# Side-chain substitutions in an antibody Fv modelled against MJ1316

The target was the bacterial MJ1316 RNA cyclic group end recognition domain-containing protein.

Target sequence: MARKKLTSREAYNRILWDKRLDRGAFTLGISDRHAGIEEMHFLDWNPCGDIPWHRIVWIKCGPTIVWARDQEEDALDSGRLPVRAWLEYPG

Starting heavy (HC) and light (LC) variable domains, each numbered sequentially: VH: EVQLQQSGAELVKPGASVKLSCKASGYTSTSYLMHWVKQRPGRGLEWIGRIASYNDYTKYNLKFKSKATLTVDKPSSTAYMQLSSLTSEDSAVYYCARRDHPYSGDYDYWGQGTTLTVSS VL: QAVVTQESALTTSPGETVTLTCRSSTGAVTIINSPNWVQEKPRHLFTGLIGGTSNRVPGVPARFSGSLIGNKAALTITGAQTEDEAIYFCALQINGHRVFGGGTKLTVL

Structure prediction before any mutation:
Amino acid sequence: MARKKLTSREAYNRILWDKRLDRGAFTLGISDRHAGIEEMHFLDWNPCGDIPWHRIVWIKCGPTIVWARDQEEDALDSGRLPVRAWLEYPG
Amino acid sequence: EVQLQQSGAELVKPGASVKLSCKASGYTSTSYLMHWVKQRPGRGLEWIGRIASYNDYTKYNLKFKSKATLTVDKPSSTAYMQLSSLTSEDSAVYYCARRDHPYSGDYDYWGQGTTLTVSS
Amino acid sequence: QAVVTQESALTTSPGETVTLTCRSSTGAVTIINSPNWVQEKPRHLFTGLIGGTSNRVPGVPARFSGSLIGNKAALTITGAQTEDEAIYFCALQINGHRVFGGGTKLTVL
């Protein structure tokens, strides 16, 4: 079953608006021409800011990548997220 | 226009706790970050932490993690910072600074400050 | 432990252009550090000027501008005025923390 790959913006918004998820558990990998990949906490990202969406190359929950630009399947879309990602675990 | 009104000056004894407030008015936003900053003479500005207006998520400077507790009361548009186990090192002016998320530039509106004096 | 460094003091004259800088001990300052500039006037009056590198807070005069110059964040005052005499702090987002510089005392004579 082929599914359309989430964009970085779609992945971000999935986390932002799902009240079952703990936004505080996520970090973003931001590509930077000078510094490589910098980590930014999810709550510190400004969707209306100067950093383009294509600079988000991955999203992690703790050490676990839950979305990445270069991965076909992602845990965010499948719902197979680490327990710490959930405020309300879908048991 | 966003306006931040902080609670009045506090004089407290060592060992006590205090709860400072920061009320936003003049602008209705469903999403913002409230930062708290400490200023002592000659020591510049220290970031204490921030709290999101929704889900009450916090991030603390590790230096303040056991000292400060940040909360928000959404119905009143008021953010709070509780400081515990007060010592003379906690005497300072404390500011709240609001950054809207996700709506505007990454700039802050600042409150007028609350002076805390811990007298021994 | 990240350190943010600013000039301790600068002197300018009315009508002159002056640039304040903000350097990080961890490396080059980029848009990911989300540089913020705030003005402190007497009696602890703090006013946000610039955020996100170059975004002017509504109501802040157009003579204030923010940029990245070399490896630093910069605040430029084009045509300084006597009321611009103040202490200017920068803040950078570094490793999930907001780190303030020591402040630059700007004197306008």

All structures and binding effects described here were computed, and none is an experimental finding.

## The heavy-chain loops and the target helices

Assuming the binder acquired HC p.Asn55Ser, HC p.His101Tyr and LC p.Thr30His, the complex was predicted to be more stable. The starting design could not be placed reliably on the target, but this variant could. HC Tyr101, in CDR-H3, hydrogen-bonded to target Tyr12 and lay against Leu16 and Leu43, a helical surface suited to a large ring with a polar tip. HC Ser55 grazed target Asp22, and LC His30 rested on target Asp32. No single substitution could be credited, and all three entered the incumbent, the best design so far.

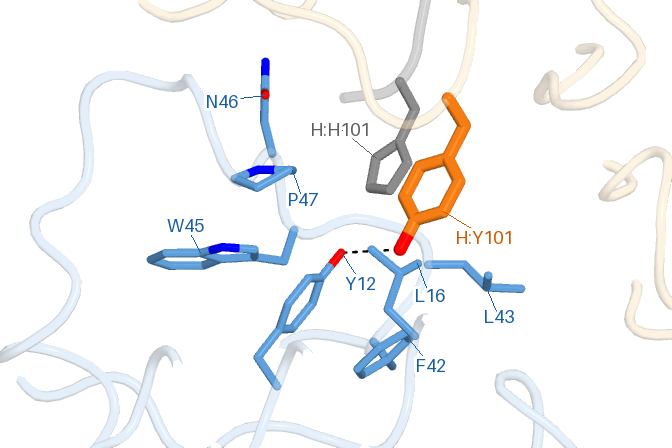
HC p.His101Tyr near target Tyr12, Leu16 and Leu43, with the old side chain gray, the new one orange and target residues blue. These views use one predicted model apiece and draw its polar contacts as dashes; the text goes by what most predictions agree on, which may be fewer bonds.

For HC p.Tyr57Gln, the computed binding verdict was unfavorable. The CDR-H2 tyrosine had covered target Gly24, His41 and Leu43 and hydrogen-bonded to His41. With glutamine, the binder no longer had a dependable placement. A flexible amide probably could not replace a flat ring over this patch, and the tyrosine was retained.

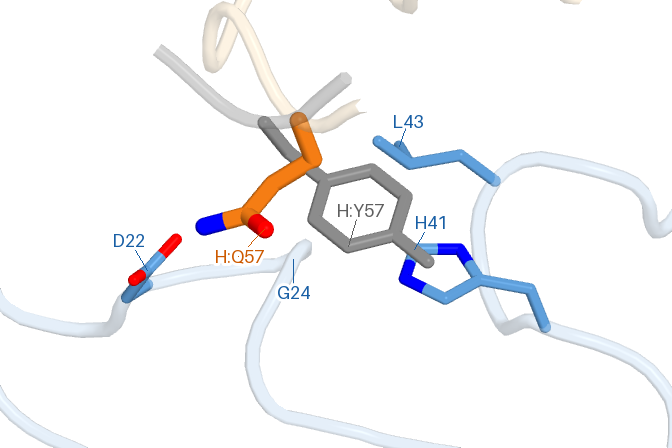
HC p.Tyr57Gln with target Gly24, His41 and Leu43.

Predicted affinity for the HC p.Tyr54Ile variant stayed about the same. Isoleucine kept this CDR-H2 position against target Arg23 but gave up the tyrosine's contact with Leu43. An aliphatic side chain apparently sufficed beside the arginine, although the incumbent was unchanged.

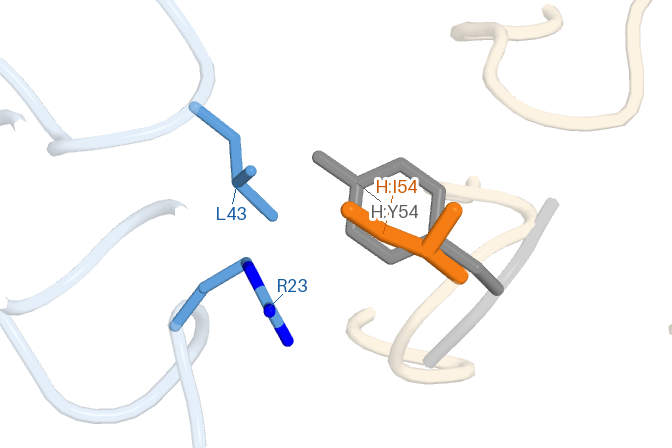
HC p.Tyr54Ile with target Arg23 and Leu43.

Engineered into the incumbent, HC p.Tyr103Arg roughly preserved modelled binding. The CDR-H3 tyrosine had made no consistent contact, whereas the arginine formed a backbone hydrogen bond to target Asn46, an interaction that does not require a charged side chain. HC Tyr101 meanwhile exchanged target Leu16 and Leu43 for Pro47. Gains and losses may have cancelled, and the substitution was not adopted.

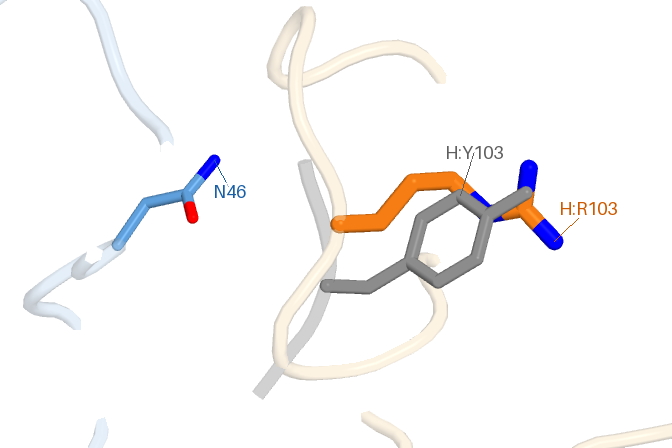
HC p.Tyr103Arg with target Asn46.

## The light chain along the target strands and loop

With LC p.His30Thr, LC p.Asn55Ser and LC p.Gln93Asn, the complex was expected to be about as stable as before. In CDR-L1, Thr30 only brushed target Asp32 and His34, while in CDR-L2, Ser55 remained as marginal to target Asp50 as the asparagine had been. Shortening Gln93 in CDR-L3 removed its hydrogen bond to target Asp44, and HC Tyr103 gained contact with target Asn46. The lost bond thus seemed dispensable in this combination. None of the three was kept.

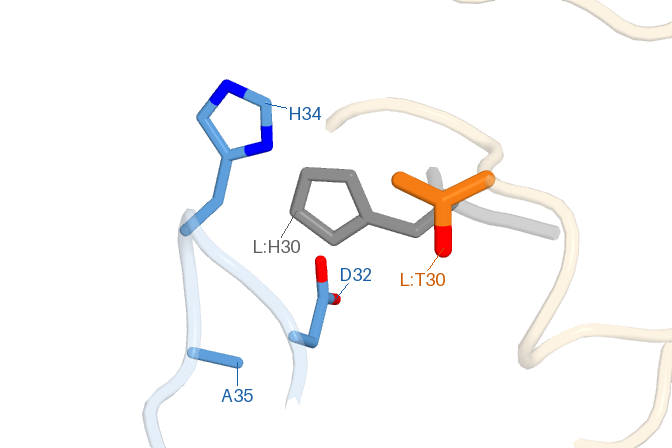
LC p.His30Thr with target Asp32, His34 and Ala35.

The predicted verdict on LC p.Ile32Ser, LC p.Gly52Lys and LC p.Gln93Arg together was strongly unfavorable. LC Ile32 had nestled among target Ile30, Glu38, Met40 and Ile51, LC Gly52 had skirted Asp50, and LC Gln93 had bonded to Asp44. The variant could not be positioned with confidence and was discarded. Lost nonpolar surface or crowding by the long basic side chains could each have been responsible. Adding positive charge near the aspartates was evidently not enough to compensate.

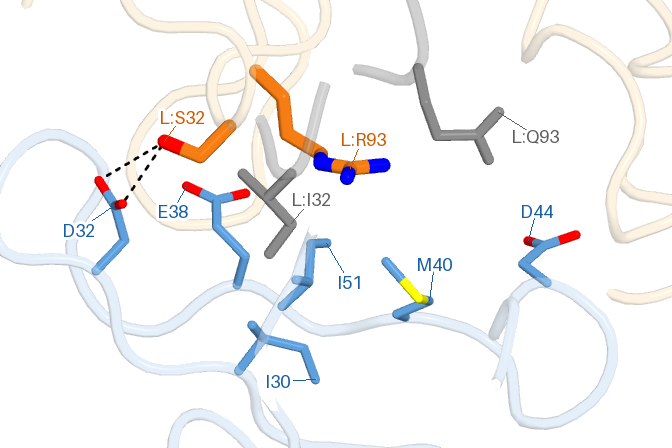
LC p.Ile32Ser and LC p.Gln93Arg with target Ile30, Met40, Asp44 and Ile51.

Computed affinity for the LC p.Ser54Gly variant was essentially unchanged. Both residues had only a glancing contact with target Asp50, although neighboring LC Thr53 gained backbone and side-chain hydrogen bonds to it. CDR-L2 appeared able to meet this aspartate in more than one way, and the serine stayed.

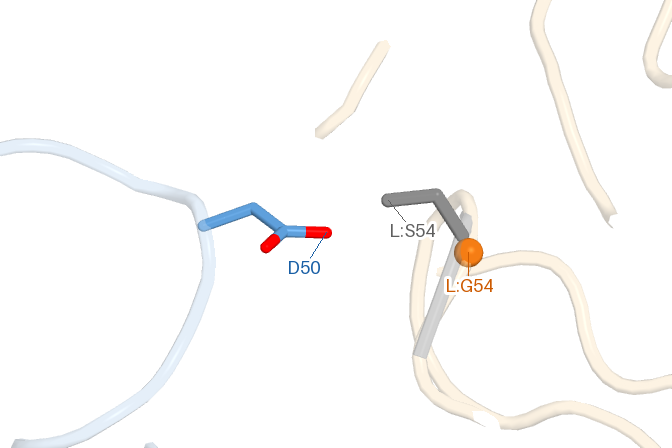
LC p.Ser54Gly with target Asp50.

Introduced into the incumbent, LC p.Gly51Ser tightened predicted binding and was carried forward. Neither residue at this framework position touched the target consistently. Elsewhere, LC Thr53 gained a backbone hydrogen bond to target Asp50, and HC Tyr57 traded its packing against His41 for contact and a hydrogen bond with Asp22. Serine may have restricted the backbone leading into CDR-L2, but the contacts did not clearly explain the gain.

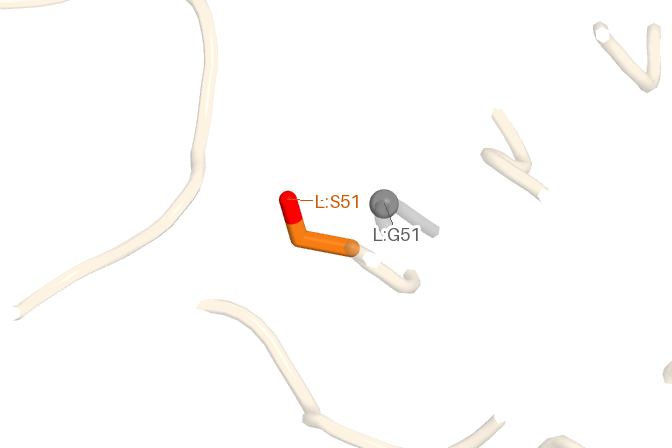
LC p.Gly51Ser, with no target residue close enough to be drawn.

If the binder acquired LC p.Ile32Phe, the modelled complex became less stable. Isoleucine had contacted target Ile30 and Glu38 on the strands. Phenylalanine kept Glu38 but left Ile30 for Asp32 and Ala35. The ring was probably a poorer fit than the compact, branched side chain, which remained in the incumbent.

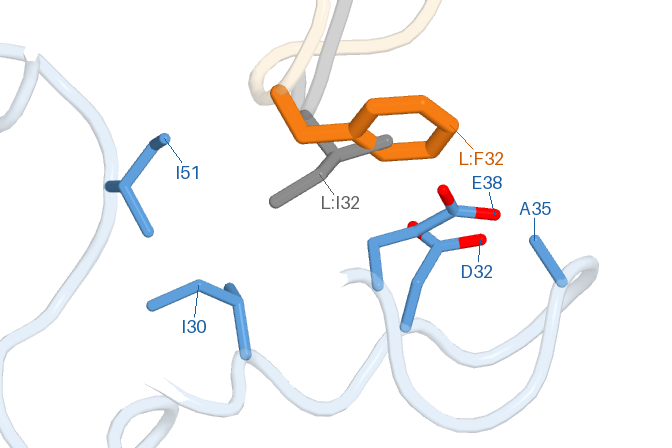
LC p.Ile32Phe with target Ile30, Asp32, Ala35 and Glu38.

## The surroundings of target Arg23 and Asn46

For HC p.Ala52Asp, the predicted binding verdict was favorable. Alanine in CDR-H2 had scarcely reached target Leu43. Aspartate lay against both Leu43 and Arg23 and formed a salt bridge with the arginine, the likeliest source of the gain. Around it, HC Tyr54 engaged target Lys19, HC Tyr57 returned from Asp22 to His41, and HC Tyr101 lost Leu43. This variant became the incumbent.

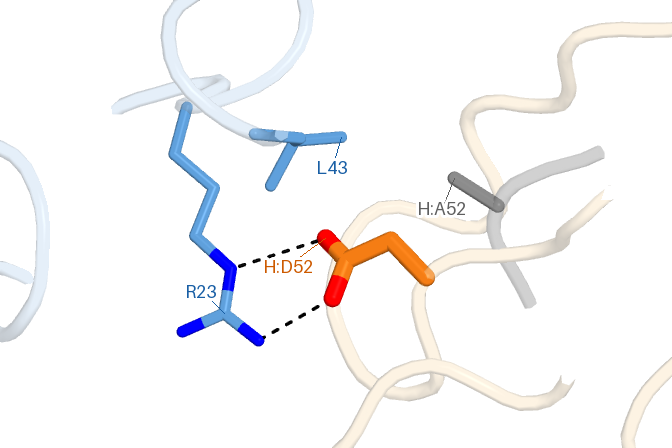
HC p.Ala52Asp with target Arg23 and Leu43.

Predicted affinity for the variant combining HC p.Tyr54Asp and HC p.Ser104Ile went down. HC Asp54 made its own salt bridge to target Arg23 but surrendered the tyrosine's contacts with Lys19 and Leu87, including a hydrogen bond to the Lys19 backbone. In CDR-H3, Ile104 lost the serine's backbone hydrogen bond to target Asn46 and its contact with Cys48. Another acid may have added little where HC Asp52 already paired with Arg23, though either substitution could have caused the decline. Both were dropped.

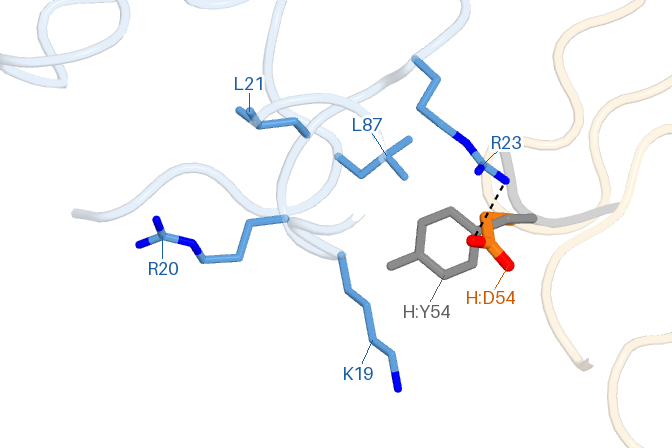
HC p.Tyr54Asp with target Lys19, Arg23 and Leu87.

Built into the incumbent, HC p.Tyr101Phe, HC p.Ser104Asp and LC p.Ser54Leu loosened modelled binding and were not retained. HC Phe101 still lay on target Leu16 and Arg23, exchanging Trp17 for Leu43. HC Asp104 disengaged from target Asn46 and Cys48, and LC Leu54 kept only the backbone hydrogen bond to Asp50. HC Arg99 also lost its bond to the target Leu43 backbone. The effects were inseparable, but the repeated loss of contact at HC position 104 suggested that serine suited this target loop.

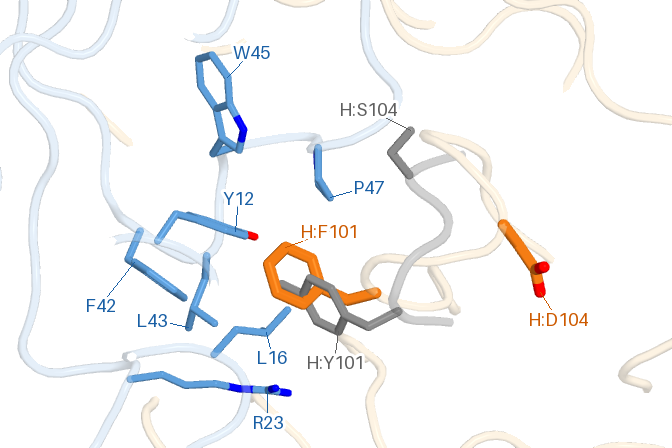
HC p.Tyr101Phe and HC p.Ser104Asp with target Tyr12, Leu16, Arg23 and Leu43.

Given HC p.Tyr54Ile and LC p.Val57Phe, the complex was predicted to be more stable, and both substitutions were carried forward. HC Ile54 relinquished target Lys19 and Leu87 and settled against Arg23. LC position 57, in CDR-L2, made no lasting contact with either side chain. Isoleucine had been neutral before HC Asp52 and LC Ser51 were present, so the benefit could have come from its new context or indirectly from the phenylalanine.

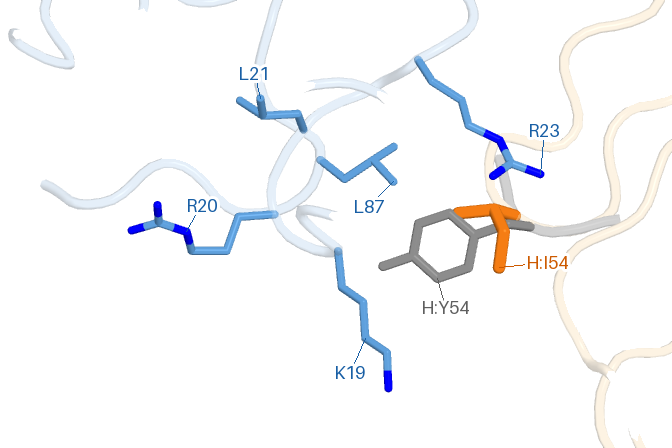
HC p.Tyr54Ile with target Lys19, Arg23 and Leu87.

## CDR-H3 and its neighboring loops

The computed verdict on HC p.Tyr107Phe with LC p.His30Thr was favorable, making this variant the incumbent. HC position 107 in CDR-H3 stayed clear of the target, and restoring LC Thr30 removed a contact with target His34. However, HC Tyr101 gained hydrogen bonds to target Tyr12 and the Phe42 backbone, and HC Pro102 met Leu16. LC Ser51, Thr53 and Asn55 lost interactions with target Asn46, Asp50 and Cys48, respectively. Better seating of CDR-H3 may have outweighed those losses, but neither substitution was isolated.

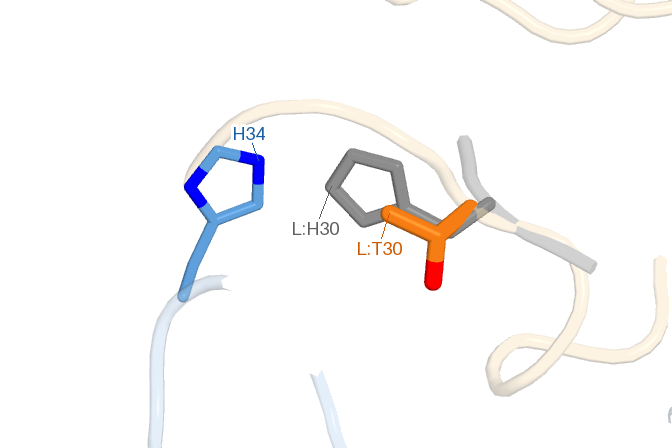
LC p.His30Thr with target His34.

Predicted affinity fell sharply for the variant carrying HC p.Asp52Pro and HC p.Tyr101Ala. HC Pro52 still touched target Leu43 but could not form the Arg23 salt bridge. HC Ala101 kept none of the tyrosine's contacts with target Tyr12, Leu16, Arg23, Phe42 and Leu43. CDR-H2 also appeared to slip, as Ile54 left target Arg23 and Tyr57 moved from His41 and Leu43 to Asp22 and Ala25. Removing both the charge pair and the ring plausibly explained the size of the loss, and the variant was rejected.

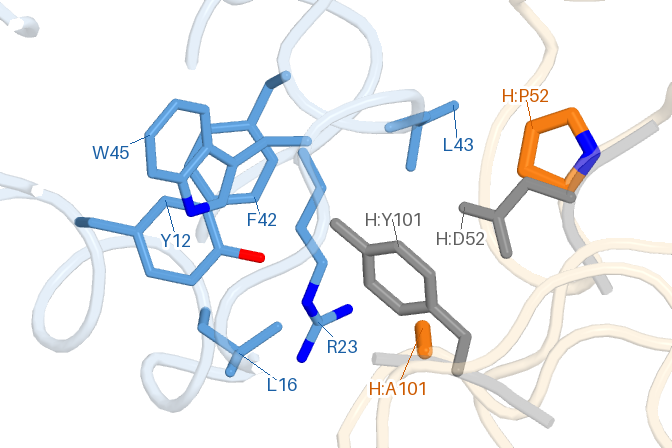
HC p.Tyr101Ala and HC p.Asp52Pro with target Tyr12, Leu16, Arg23 and Leu43.

Engineered into the incumbent, HC p.Tyr57Gln and HC p.Pro102Glu weakened predicted binding and were set aside. HC Gln57 kept target Gly24 and Leu43 but lost His41. HC Glu102 gave up the proline's fit against target Leu16 and Pro47, only skimming Trp17 and Cys48. HC Tyr101 lost its hydrogen bonds and HC Tyr103 left Trp17, so a flexible, charged residue may have unsettled CDR-H3 on this nonpolar surface. The gains, including a salt bridge from HC Lys59 to target Asp44, did not compensate.

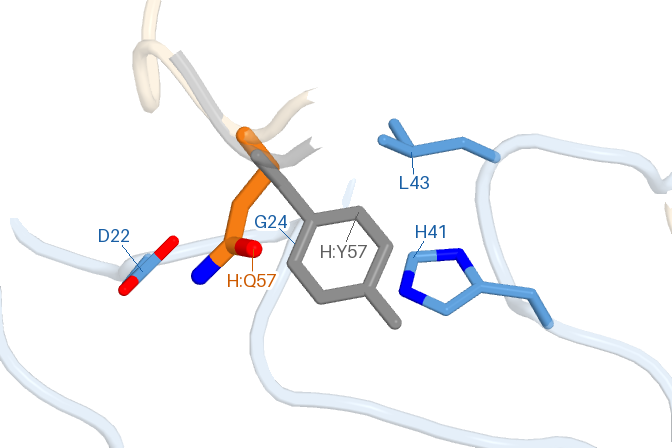
HC p.Tyr57Gln with target Gly24, His41 and Leu43.

## What the target favors in a binder

The best design overall was the incumbent established by HC p.Tyr107Phe and LC p.His30Thr. It had a confidently modelled interface and was predicted to bind far better than the start. It differed from the start by HC p.Ala52Asp, p.Tyr54Ile, p.Asn55Ser, p.His101Tyr and p.Tyr107Phe, and by LC p.Gly51Ser and p.Val57Phe.

Final sequences: VH: EVQLQQSGAELVKPGASVKLSCKASGYTSTSYLMHWVKQRPGRGLEWIGRIDSISDYTKYNLKFKSKATLTVDKPSSTAYMQLSSLTSEDSAVYYCARRDYPYSGDFDYWGQGTTLTVSS VL: QAVVTQESALTTSPGETVTLTCRSSTGAVTIINSPNWVQEKPRHLFTGLISGTSNRFPGVPARFSGSLIGNKAALTITGAQTEDEAIYFCALQINGHRVFGGGTKLTVL

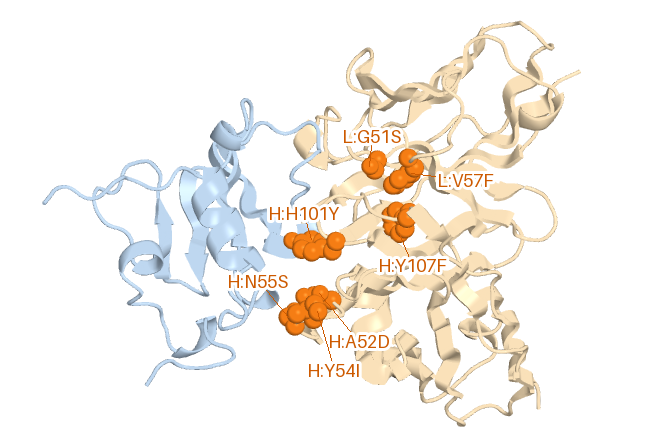
The whole final complex, with the target pale blue, the binder pale orange and side chains that differ from the start as orange spheres.

The predictions favored a heavy chain gathered around target Arg23 and Leu43. Single substitutions supported an acid at HC position 52 to pair with Arg23 and a tyrosine at HC position 57 to cover Gly24, His41 and Leu43. Combined substitutions pointed to HC Tyr101 between the target helices, HC Pro102 against Leu16 and Pro47, and a small serine at HC position 104 beside Asn46. HC position 54 accepted tyrosine or isoleucine. HC Arg50, paired with target Asp44, and HC Arg99, bonded to the Leu43 and Trp45 backbone, supplied polar contacts but were never varied.

On the light chain, the models favored a branched aliphatic residue at position 32 against target Ile30 and serine at framework position 51. LC Ser54 and Asn55 bonded to target Asp50, and LC Gln93 to Asp44, but these positions tolerated some smaller replacements.

The predictions argued against glutamine at HC position 57, a bulky ring at LC position 32, and removing HC Asp52 and Tyr101 together. Added charge was best supported where it met an available partner without displacing a well-fitted side chain.